# Fitting a nanobody to ribosomal protein bL33

How do you grip a surface crowded with flexible, charged side chains that are comfortable in water? That is the problem posed by this site on bL33, a large ribosomal subunit protein from Bacillota. Lysines and arginines mingle with glutamates, with some exposed backbone and little hydrophobic surface.

The target sequence is: MNGLNGTFNELRSVKELADKVVLTCTECLSRNYTTEKNKKTNTQRLEIKKYCPKCGKHTLHKETK

The starting nanobody (VHH) is: EVQLVESGGGLVQPGGSLTLSCAASGSISNLDLMAWYRQAPGKKRELVAGIDTDGEKLYMDSVKGRFTISRDNAKNSVYLQMNSLRAEDTAVYYCAARELSSEYDGIKYWGQGTLVTVSS

Numbering runs sequentially along each chain and follows no antibody scheme. At the start, the binder's CDR1 and CDR3 loops meet the target loop spanning Thr26 to Arg31, while CDR2 reaches target Arg45, Lys62 and Lys65.

All structures and binding effects here are model predictions, not experimental findings. Each variant is built from and compared with the baseline, the best design so far.

## K57A

What happens when K57A trims a CDR2 lysine to alanine? Predicted binding is stronger, and this variant becomes the baseline. The backbone hydrogen bond to target Arg45 survives, although binder Glu56 loses its salt bridge to that arginine. Removing positive charge near a basic patch may outweigh the loss.

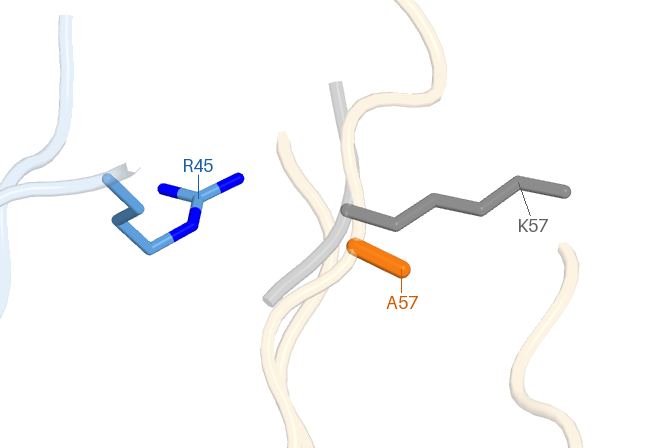
K57A beside target Arg45, with the old side chain in gray, the new one in orange and target residues in blue. Here and below, any dashes link polar atoms that lie close in one sampled model; the text counts only contacts that most of the models share.

## L58V

Can valine stand in for leucine in CDR2? With L58V, predicted binding is much weaker. Valine still touches target Arg45, and binder Glu56 regains its salt bridge, but binder Ala57 loses its backbone hydrogen bond to Arg45. The shorter, beta-branched side chain may shift this stretch of backbone.

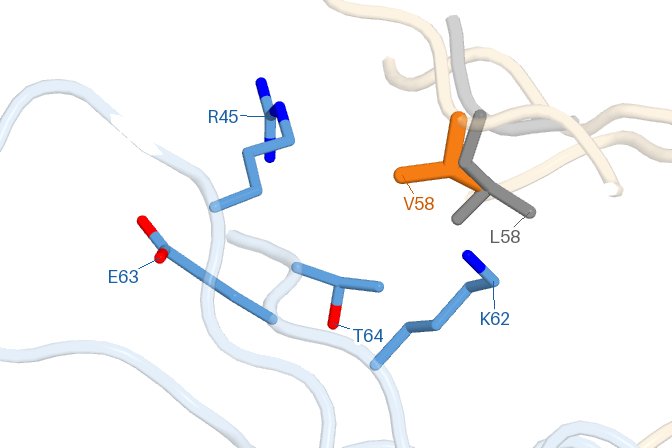
L58V with target Arg45, Lys62, Glu63 and Thr64.

## R98Y

How does tyrosine fare in place of the CDR3 arginine? R98Y makes predicted binding far weaker. Binder Arg98 hydrogen-bonds to target Thr24 and the Leu29 backbone, and lies against Leu29 and Arg31 despite the latter's like charge. The variant has no reliable modelled placement; a rigid ring probably cannot reproduce arginine's reach and bonding.

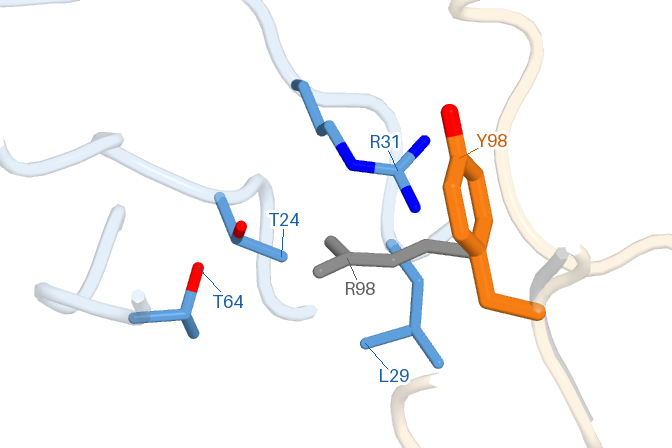
R98Y laid onto the baseline pose, with target Thr24, Leu29, Arg31 and Thr64.

## D32W

What if D32W brings tryptophan into CDR1? Much weaker predicted binding follows. The aspartate forms a salt bridge with target Arg31, whereas the variant cannot be docked with confidence. Lost charge, added bulk or both could be responsible.

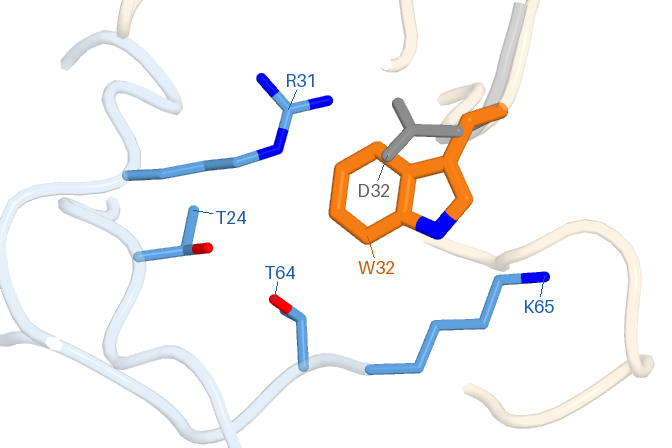
D32W laid onto the baseline pose, with target Thr24, Arg31, Thr64 and Lys65.

## D105S

Does serine serve in place of aspartate in CDR3? Predicted binding is far weaker for D105S. Binder Asp105 nestles against target Ser30 and Arg31, bonds to both the charge and the backbone of Arg31, and reaches Lys54 through its own backbone. Neutral serine cannot supply the salt bridge, which may explain why the modelled complex becomes uncertain.

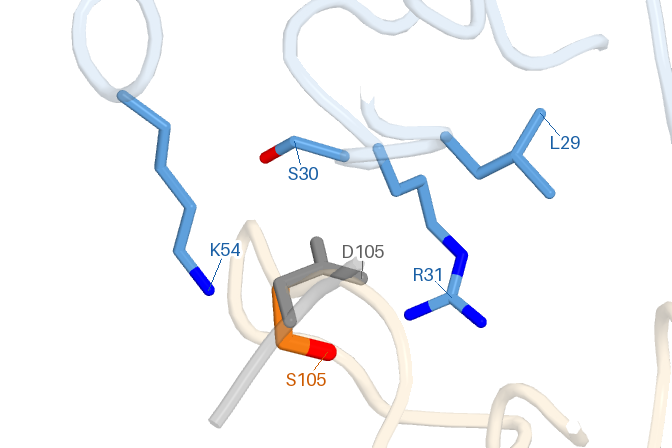
D105S with target Leu29, Ser30, Arg31 and Lys54.

## I107S

What does I107S, isoleucine to serine in CDR3, do? It leaves predicted binding much weaker. Isoleucine rests against target Cys28 and Leu29 and shares a backbone-to-backbone hydrogen bond with Cys28. No dependable arrangement emerges with serine, which may be too small and flexible to support that pairing.

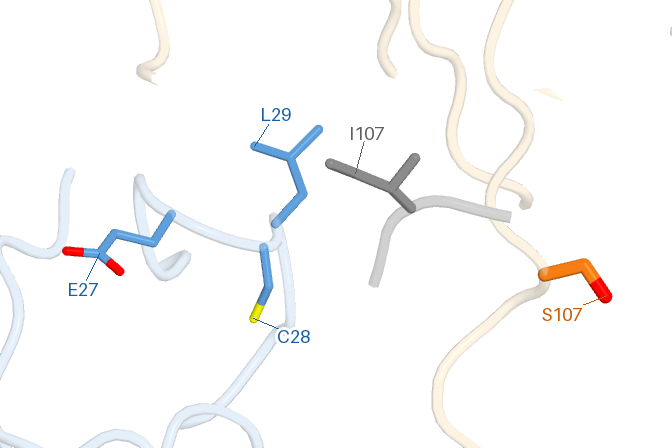
I107S laid onto the baseline pose, with target Glu27, Cys28 and Leu29.

## I107T

And threonine at the same position? With I107T, predicted binding is about the same, so the baseline keeps isoleucine. Threonine preserves the backbone pairing and adds a hydrogen bond to the target Cys28 backbone, but gives up isoleucine's packing. Elsewhere, binder Arg98 loses its packing against target Leu29, and binder Met60 meets target Lys62. Beta branching, which serine lacks, may be what this position needs.

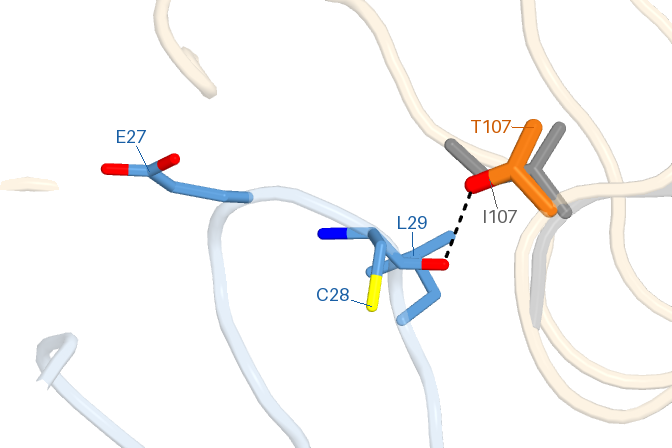
I107T with target Glu27, Cys28 and Leu29.

## Y59D

What comes of trading a CDR2 tyrosine for aspartate? Y59D leaves predicted binding essentially unchanged and is not kept. Either residue hydrogen-bonds to target Lys62 through its backbone, so the side chain may matter little. Binder Lys64 no longer sits close to that lysine, with no evident benefit.

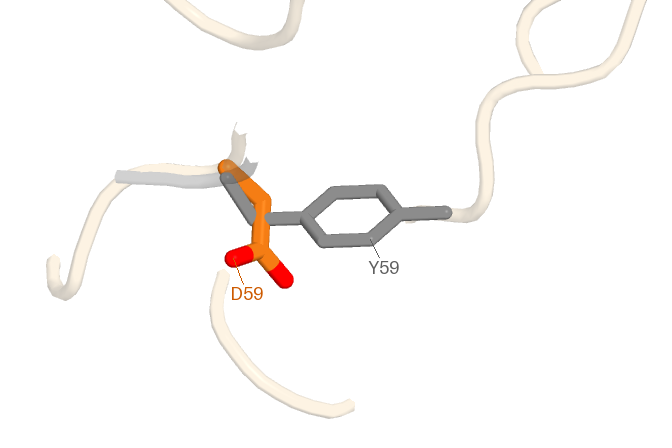
Y59D, with no target residue close enough to draw.

## A57T

How does threonine compare with the CDR2 alanine? Predicted binding is weaker with A57T. The backbone hydrogen bond to target Arg45 remains and binder Glu56 recovers its salt bridge, but binder Leu58 no longer lies against Arg45. The branched side chain may disturb its neighbor's fit.

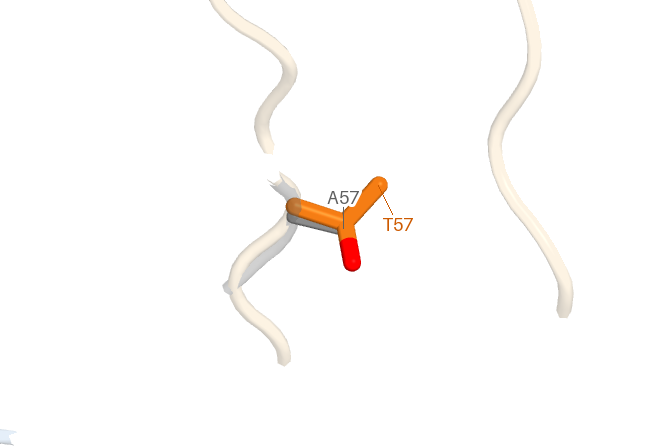
A57T, with no target residue near enough to show.

## G106S

What if G106S gives a CDR3 glycine a side chain? The result is far weaker predicted binding. Glycine only grazes target Cys28, Leu29, Ser30 and Lys54, yet with serine the binding geometry is uncertain. The loop may need glycine's small size or unusual backbone angles to position the flanking residues.

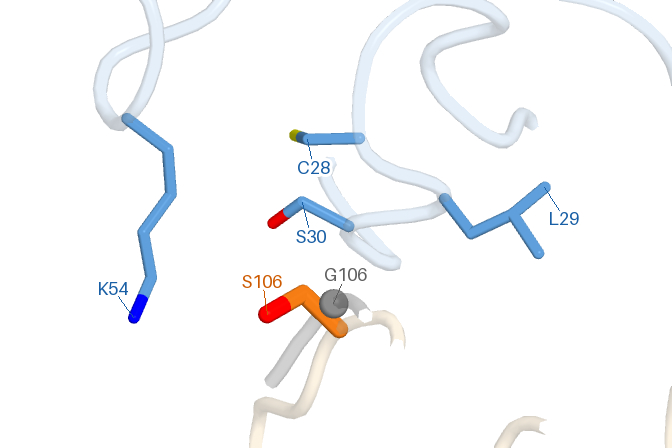
G106S with target Cys28, Leu29, Ser30 and Lys54.

## D52L

Can leucine replace an aspartate in CDR2? Predicted binding holds roughly steady with D52L, and the baseline stays. Both residues lean against target Lys65, and binder Glu56 regains its salt bridge to target Arg45. The charge at this position appears dispensable.

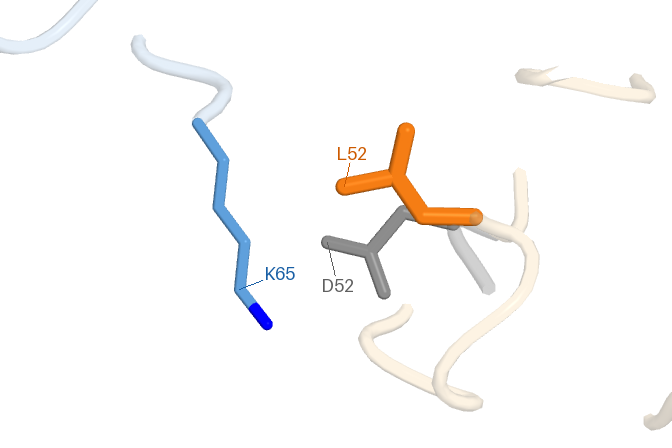
D52L beside target Lys65.

## R98L

Would leucine suit the CDR3 arginine's place? R98L gives much weaker predicted binding, with no trustworthy pose. Leucine offers hydrophobic surface, but its side chain cannot make arginine's hydrogen bonds to target Thr24 and the Leu29 backbone. As with tyrosine, bulk alone seems insufficient.

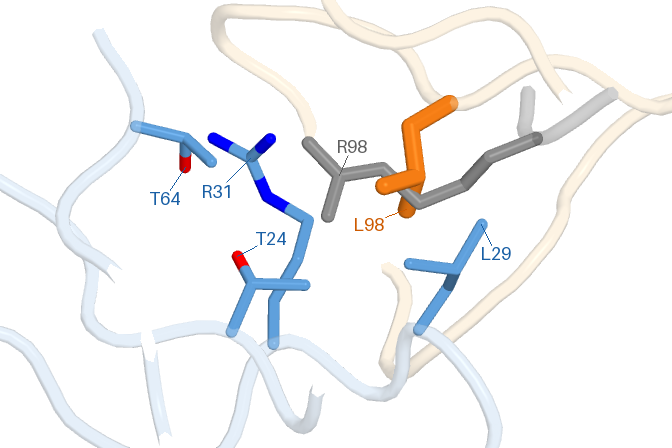
R98L with target Thr24, Leu29, Arg31 and Thr64.

## T53W

What happens when T53W swaps a CDR2 threonine for tryptophan? Predicted binding is weaker. A hydrogen bond to target Lys65 gives way to packing, and binder Asp52 loses touch with that lysine, although binder Met60 gains contact with target Lys62. A small polar partner may suit Lys65 better at this position.

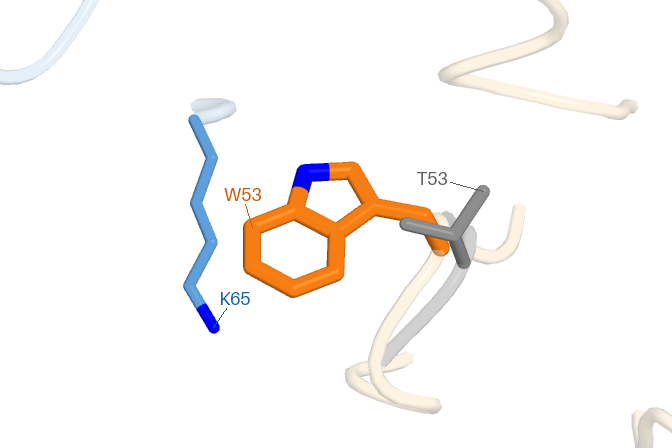
T53W beside target Lys65.

## A57G

What about removing the CDR2 alanine's methyl group? With A57G, predicted binding is far weaker. Alanine's backbone bonds to target Arg45, while the glycine variant cannot be placed reliably. Alanine may strike a balance, stiffer than glycine but free of threonine's branching and lysine's charge.

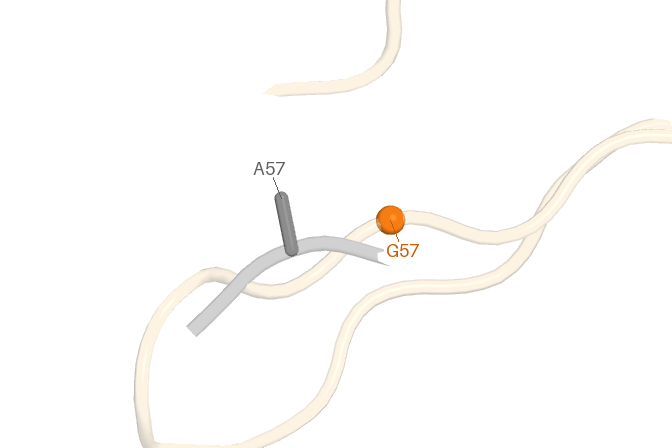
A57G, with no target residue within drawing range.

## L33Y

How does tyrosine do in place of the CDR1 leucine? L33Y makes predicted binding stronger and joins K57A in the baseline. The ring keeps leucine's contact with target Leu29 and extends to Thr64, while binder Met60 settles against target Lys62.

The broader packing may outweigh several losses: binder Asp52 parts from target Lys65, and binder Tyr59 and Arg98 lose their hydrogen bonds to target Lys62 and Thr24, respectively.

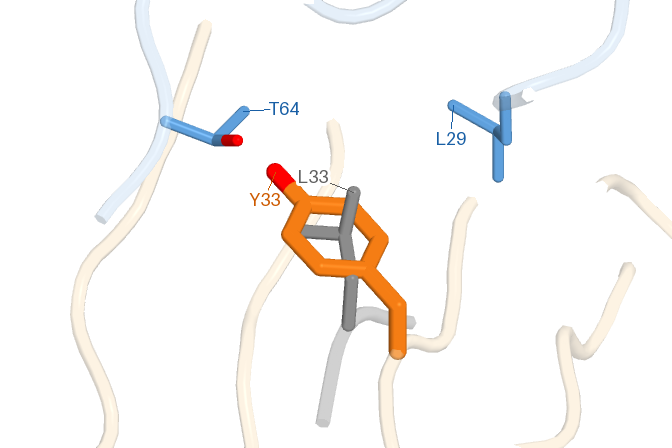
L33Y with target Leu29 and Thr64.

## S101Y

What does tyrosine do in place of a CDR3 serine? Predicted binding comes out weaker for S101Y. Serine just brushes target Arg31, and tyrosine finds no lasting partner. Binder Asp52 and Tyr59 recover their earlier interactions, so the contacts do not explain the decline.

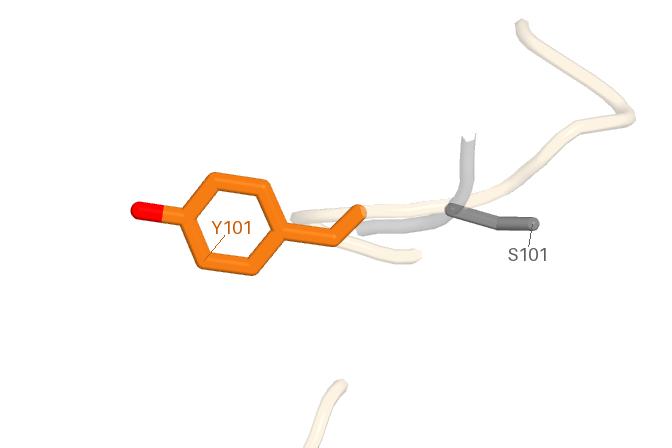
S101Y, with no target residue close enough to appear.

## E56D

Does shortening a CDR2 glutamate to aspartate matter? With E56D, predicted binding is stronger, and the mutation enters the baseline. Glutamate has no steady target contact in the preceding design, whereas aspartate forms a salt bridge with target Arg45 and touches Lys65. A shorter side chain may hold the same charge in place more easily.

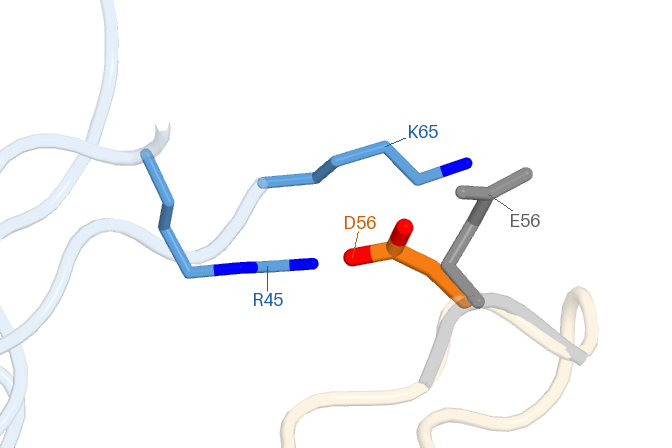
E56D with target Arg45 and Lys65.

## R98L on the updated baseline

How does R98L in CDR3 fare alongside L33Y and E56D? Predicted binding is again much weaker, and the pose is unresolved. Binder Arg98 already lacks its bond to target Thr24 here, suggesting that its value lies more in bonding to the target Leu29 backbone and fitting against Leu29 and Arg31.

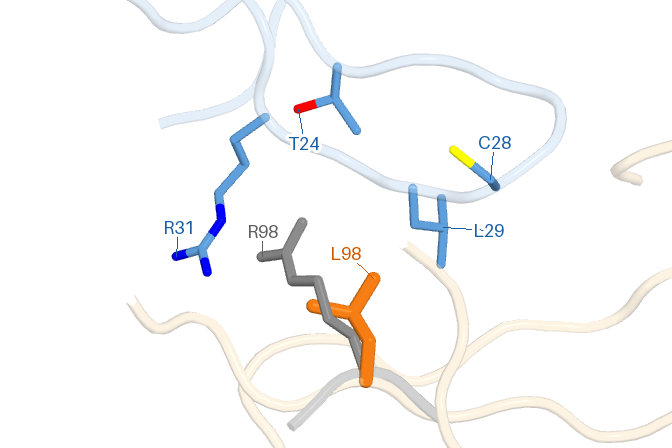
R98L laid onto the baseline pose, with target Thr24, Cys28, Leu29 and Arg31.

## L33Y/E56D/K57A

The best design carries L33Y/E56D/K57A. Its predicted binding is far stronger than the starting nanobody's, and its interface is modelled with confidence.

Its sequence is: EVQLVESGGGLVQPGGSLTLSCAASGSISNLDYMAWYRQAPGKKRELVAGIDTDGDALYMDSVKGRFTISRDNAKNSVYLQMNSLRAEDTAVYYCAARELSSEYDGIKYWGQGTLVTVSS

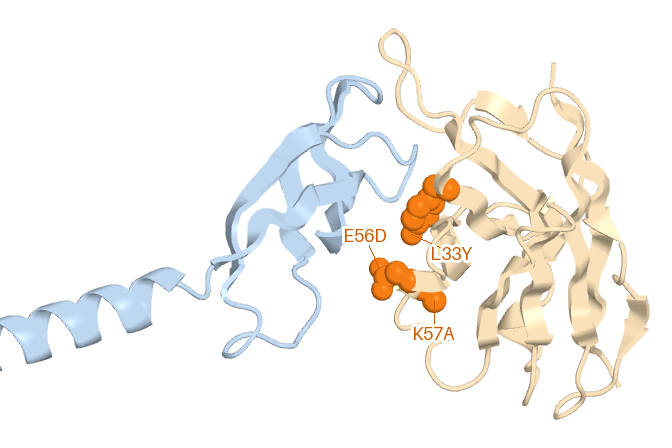
The whole final complex, with the target in pale blue, the binder in pale orange and side chains that differ from the start as orange spheres.

## What this target wants from a binder

Around the target's Cys28 to Arg31 segment, the predictions favor a precise fit. Binder Asp32 and Asp105 supply negative charge for target Arg31, and binder Arg98 combines long reach with a hydrogen bond to the target backbone. Nearby, the binder does best with tyrosine at 33 against target Leu29, glycine at 106, and a beta-branched residue at 107.

Along CDR2, the predictions favor a short acid at 56, alanine at 57 and leucine at 58, all engaging target Arg45. In the final model, binder Asp54 also pairs with target Lys65, while framework residues Tyr37, Leu47 and Met60 gather around target Thr26. Binder positions 52 and 59 tolerate the replacements tried.

The predictions argue against large aromatics at binder positions 32, 53, 98 and 101, serine at 105 to 107, leucine at 98, glycine at 57, and beta branching at 57 or 58. They favor salt bridges that leave the neighboring backbone bonds and packing intact.